# A minibinder against a Clostridium DUF2892 protein

The target was a DUF2892 domain-containing protein from Clostridium.

Target sequence: MEINSVDIIRELLLKDNKSKSRFIPNSLERVRKNSNYKDNLRIVNDIINNVNYYKDKDEEFINKRIYEISMEWDIERILETHASILILTGLIFGTCINRKWYLLSATAGAFLLQYAIQGWCLPIIPLRKAGVKTPYEICTEIIALKVLTYQKNN

Starting binder sequence: RKLRAILALLVLLVVAQYFKQWFKLLAKNGGGKKLAKFLMEALAKTVNKIVDKVEKKADEDEKEAVKKLKKVIKEMLEQYIKEFEELAE

All structures and changes in binding described here were predicted by computation, not observed in experiments.

## The helical binding face

The first variant made the replacement L7M in the starting design, which served as the template, the best design so far. L7, in the binder's first helix, had rested against target I92 and C96. The variant ranked worse. It could not be placed reliably on the target, but flexible methionine may have fitted this nonpolar patch less well than branched leucine.

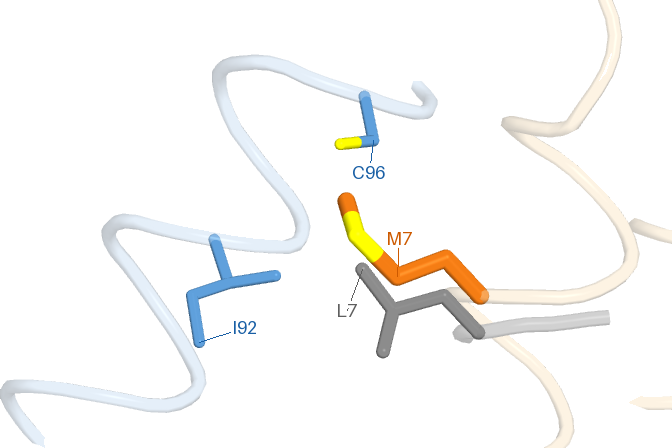
L7M beside target I92 and C96, with the old side chain in gray, the new one in orange and target residues in blue. Here and below, any dashes link polar atoms that lie close in one sampled model; the text follows the consensus of the predictions, so the two can differ.

I50F changed a residue of the second helix that had packed against target W101. The replacement was predicted to be deleterious. No dependable model of the complex emerged. Aromatic rings often pair well, but phenylalanine may have been too bulky for the space beside the tryptophan.

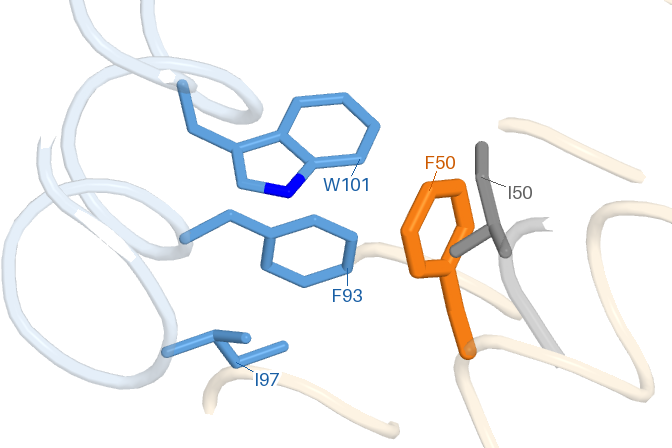
I50F with target F93, I97 and W101.

K53E reversed a charge on the second helix, where lysine had made no lasting contact with the target. This variant ranked better and became the template. The glutamate had no steady partner either, so direct contacts did not explain the gain. A more favorable charge distribution on the lysine-rich binder was one possibility.

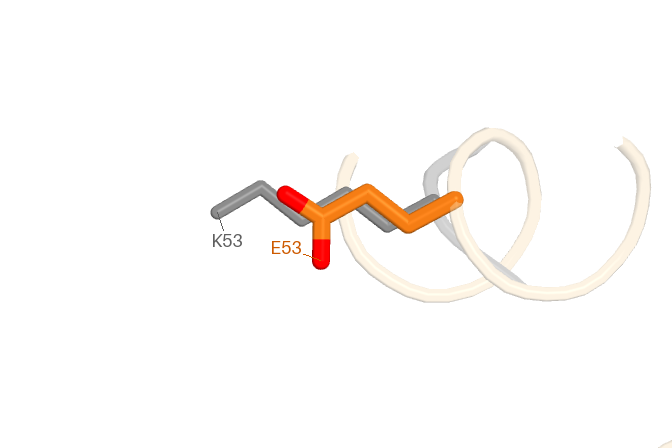
K53E, with no target residue near enough to be drawn.

L7F and L12K were introduced together in the first helix, where L7 had touched target I92 and C96 and L12 had touched target F93. The result was expected to be a much weaker binder, and its position on the target was uncertain. A charged lysine facing a nonpolar surface was a plausible cause, as was crowding by the new ring, and the two could not be separated.

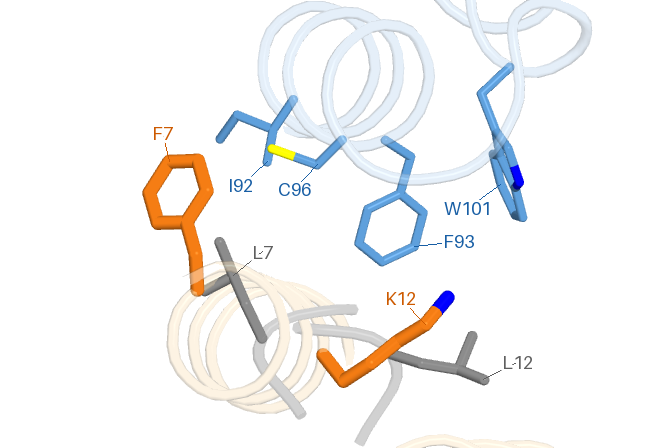
L7F and L12K with target I92, F93, C96 and W101.

The next variant combined R4N with Y18W, also in the first helix. R4 had hydrogen-bonded to the backbone of target T95 and leaned on C96. Y18 had lain against target T81, H82 and I85, with a hydrogen bond to the histidine. The pair was predicted to be strongly deleterious and gave no trustworthy bound structure. Asparagine may have been too short to reach the target backbone, while tryptophan added bulk and lacked the tyrosine hydroxyl.

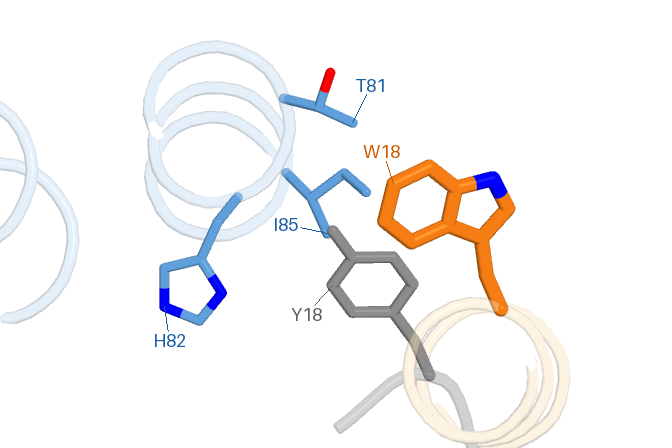
Y18W with target T81, H82 and I85.

A8G and L26M altered opposite ends of the first helix. A8 had sat against target F93 and I97, whereas L26 had no consistent contact in this template. The variant ranked far worse, and its binding mode was unresolved. Glycine removes a packing methyl group and tends to loosen helices, which made A8G the likelier cause, although neither replacement was tried alone.

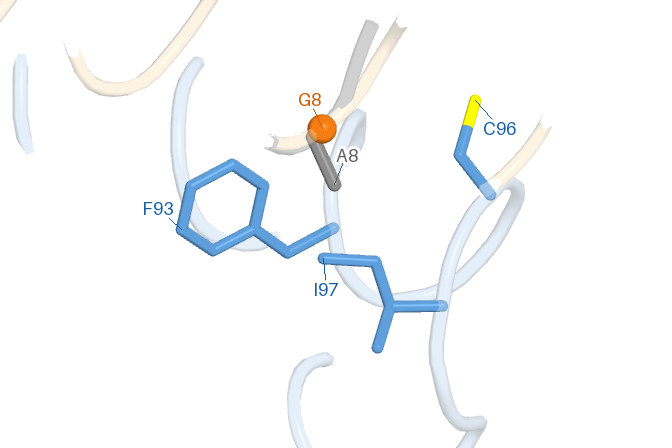
A8G with target F93, C96 and I97.

## The loop and the helices it joins

N29K and G31R placed positive charges in the loop between the binder's helices. N29 had only grazed target A130, and G31 had had no regular partner. The combination was predicted to be beneficial, and both replacements joined K53E in the template.

K29 formed a salt bridge with target E72 and packed against V132. R31 formed a salt bridge with target D46 and lay against A130 and R42, despite the like charge of the latter. Elsewhere, binder W22 and L35 picked up contacts with target L127 and P126, respectively, while binder L7 lost target I92. The gain probably came from long, basic side chains reaching acidic residues that the loop had left unused, though the share of each was unknown.

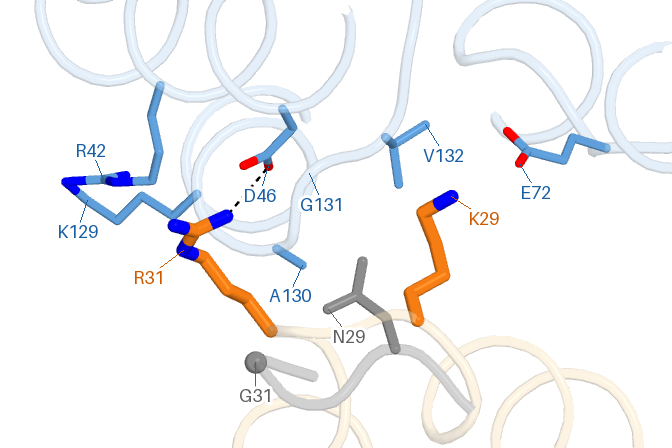
N29K and G31R with target R42, D46, E72, K129, A130, G131 and V132, the old binder superimposed on the new pose.

I50P replaced the second-helix isoleucine, which in this template touched target F93 and W101. The variant was expected to be a far weaker binder. Proline kept W101 but lost F93, and the interface rearranged. Binder E53 gained a hydrogen bond to target W101, and binder V54 and K57 met target F93 and I97, respectively. Meanwhile, binder L7 left target C96, and binder R31 lost both target R42 and its salt bridge to D46. Proline lacks the amide hydrogen that a helix uses, so it probably distorted the scaffold at a cost the new contacts could not repay.

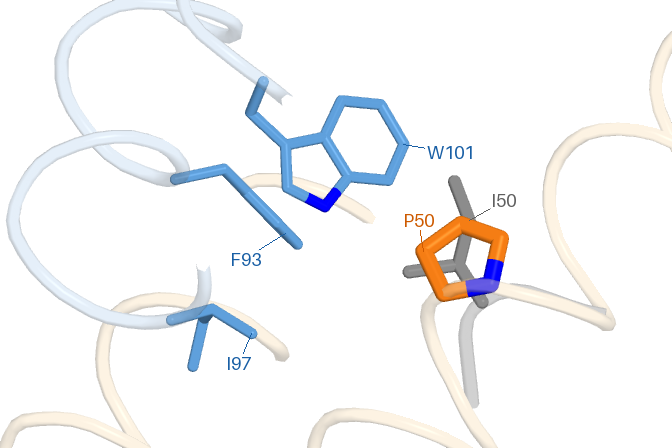
I50P with target F93, I97 and W101.

L12W was paired with R31V. L12 had packed on target F93, and R31 had engaged target R42, D46 and A130. This variant ranked far below the template, with no credible docked arrangement. Valine could not preserve the salt bridge to D46, and tryptophan may have overfilled the space by F93. Either could have accounted for the loss.

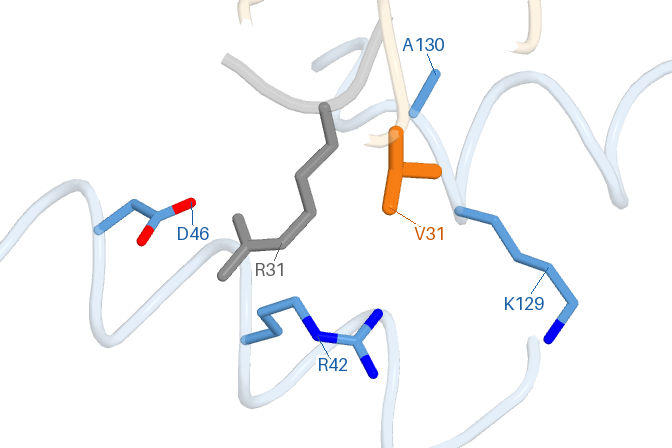
R31V with target R42, D46, K129 and A130, the variant superimposed on the earlier design's pose.

R4F and Y18L came next. R4 had retained its hydrogen bond to the backbone of target T95 and its contact with C96, and Y18 still covered target T81, H82 and I85. Together the replacements were predicted to be highly deleterious. The complex could not be modelled with confidence, but hydrophobicity alone seemed a poor substitute for the arginine's hydrogen bond, the tyrosine's broad ring, or both.

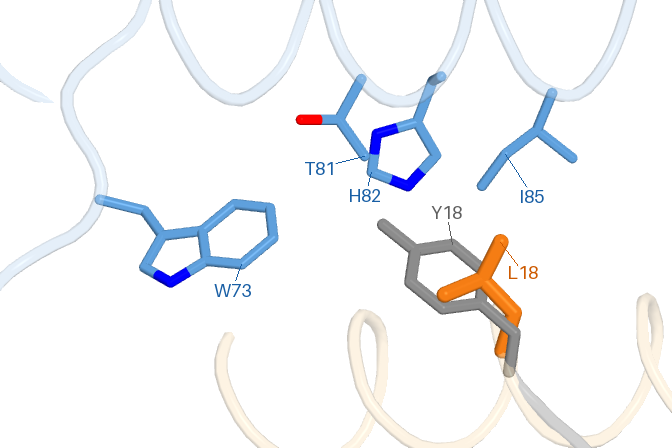
Y18L with target W73, T81, H82 and I85, the variant superimposed on the earlier design's pose.

## The helix ends flanking the loop

L35I exchanged a second-helix leucine, which had touched target P126, for its isomer. The variant was expected to be a weaker binder. Isoleucine still touched P126, but binder W22 lost target W73, and binder K29 lost its salt bridge to target E72. Branching closer to the backbone may have shifted the neighboring loop and helix, so that a conservative replacement was felt at other positions.

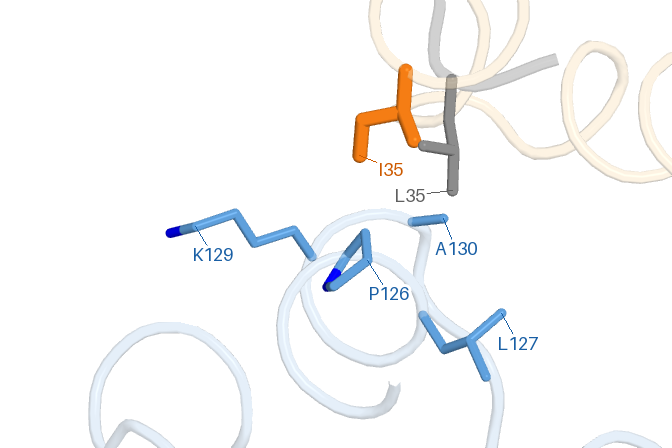
L35I with target P126, L127, K129 and A130.

W22F and K29S shortened two side chains. W22, in the first helix, had contacted target W73, I78, H82 and L127, while K29 had paired with target E72 and touched V132. The variant ranked worse. F22 kept only I78 and H82, S29 made no persistent contact, and binder R31 slipped off target A130. The missing salt bridge was a reasonable explanation, but this variant alone could not distinguish it from the effect of the smaller ring.

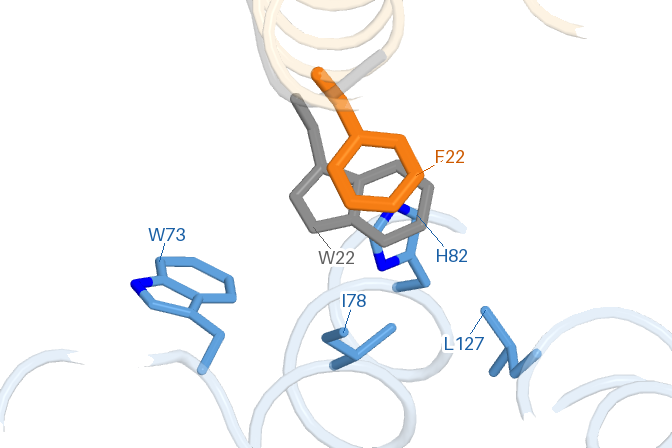
W22F with target W73, I78, H82 and L127.

L26F was combined with E53S. In this template L26 had just brushed target A130 and V132, and E53 had come to rest on target I97. The pair was predicted to be deleterious. F26 packed against target L127, A130 and V132, but binder W22 lost L127 and binder K29 lost V132. S53 had no stable partner, and binder K57 lost its hydrogen bond to the backbone of target I97. The ring appeared largely to take surface from its neighbors, while serine may have weakened the hold of the second helix.

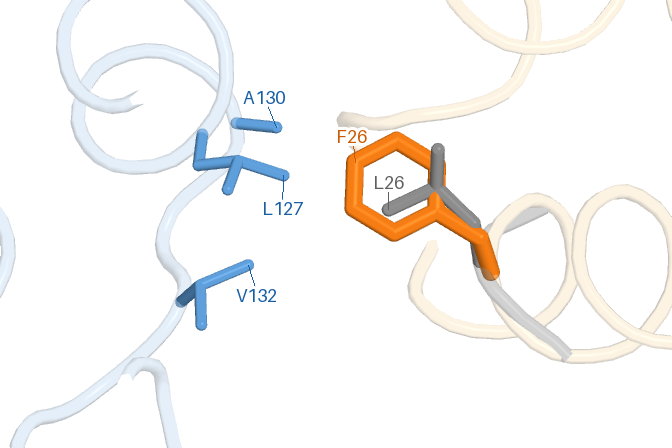
L26F with target L127, A130 and V132.

## The center of the loop and its surroundings

Another variant joined W22F to G30P. W22 had lain against target W73, I78, H82 and L127, and G30 had made no sustained contact. The variant was expected to be a much stronger binder, and it became the template.

F22 again touched only I78 and H82, while P30 packed against target D46. Binder R31 gained a hydrogen bond to the backbone of target K129 and a backbone-to-backbone hydrogen bond with A130, and its charge no longer lay close to that of target R42. Proline probably stiffened the loop in a shape that presented R31 well. Because W22F had also appeared in a variant that ranked worse, G30P was the more likely source of the gain, but it was never isolated.

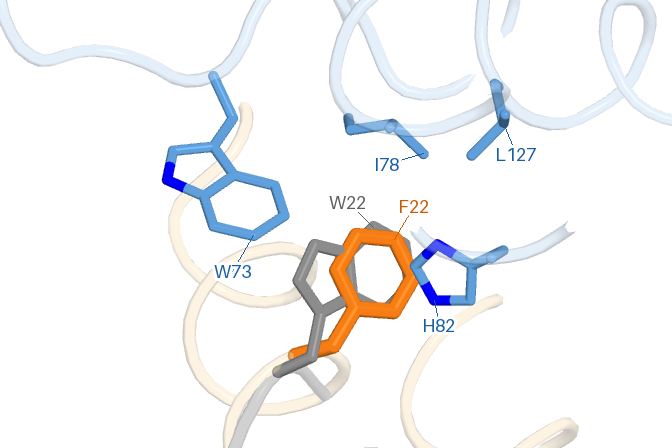
W22F with target W73, I78, H82 and L127.

R31M replaced the arginine that had bridged to target D46, packed on R42 and A130, and hydrogen-bonded to the backbone of K129 and A130. This single replacement was predicted to be strongly deleterious. Methionine merely skimmed K129, and binder P30 lost its contact with D46. A long side chain was evidently not enough, and the charged, hydrogen-bonding tip of arginine seemed to anchor this part of the loop.

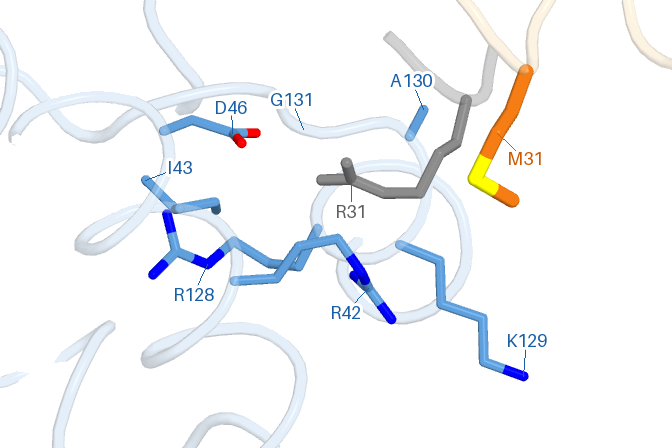
R31M with target R42, I43, D46, R128, K129, A130 and G131.

P30K put a positive charge where proline had rested on target D46. The variant ranked worse. Lysine did form a salt bridge with D46, but binder R31 lost its backbone hydrogen bond with target A130. The loop shape imposed by proline was apparently worth more than an added ion pair.

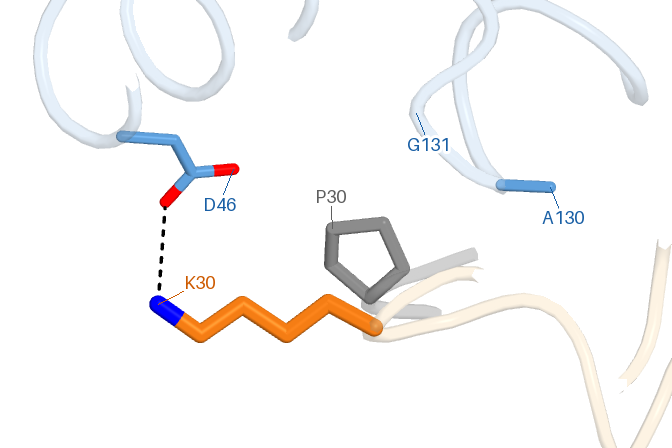
P30K with target D46, A130 and G131.

## The interface as a whole

The best design carried W22F, N29K, G30P, G31R and K53E. It ranked far better than the starting binder, and its interface was predicted with confidence.

Final binder sequence: RKLRAILALLVLLVVAQYFKQFFKLLAKKPRGKKLAKFLMEALAKTVNKIVDEVEKKADEDEKEAVKKLKKVIKEMLEQYIKEFEELAE

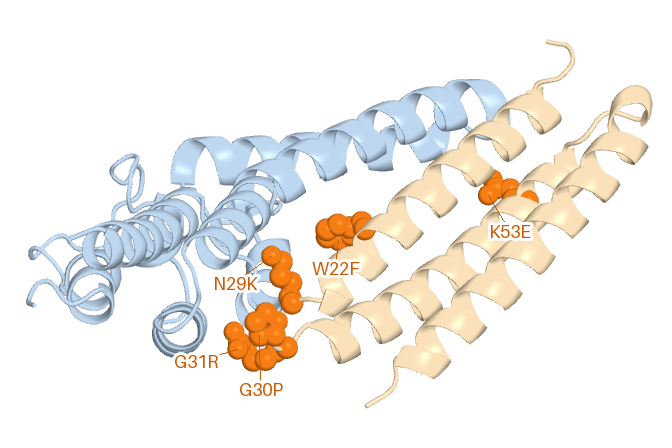
The whole final complex, with the target in pale blue, the binder in pale orange and side chains that differ from the start as orange spheres.

The predictions favored a mostly nonpolar helical face with closely fitted side chains. Binder A8, V11, L12, I50 and V54 covered the target patch formed by I92, F93, I97 and W101, with binder E53 and K57 also meeting I97. Binder V15 and the aromatic Y18, F19 and F22 covered target I78, T81, H82 and I85, with the tyrosine hydrogen-bonded to H82. Single replacements supported leucine at binder positions 7 and 35, isoleucine at 50 and glutamate at 53. Variants that put proline or glycine into the helices, or lysine or larger rings onto the nonpolar face, ranked worse, as did those that replaced binder R4 and Y18 together, although much of this evidence came from paired replacements.

In the binder's loop, the predictions favored positive charge on a constrained backbone: lysine at 29 facing target E72, proline at 30, and above all arginine at 31, reaching target D46 and the backbone around K129 and A130. They disfavored replacements that disturbed these loop contacts, even when a new contact was gained in exchange.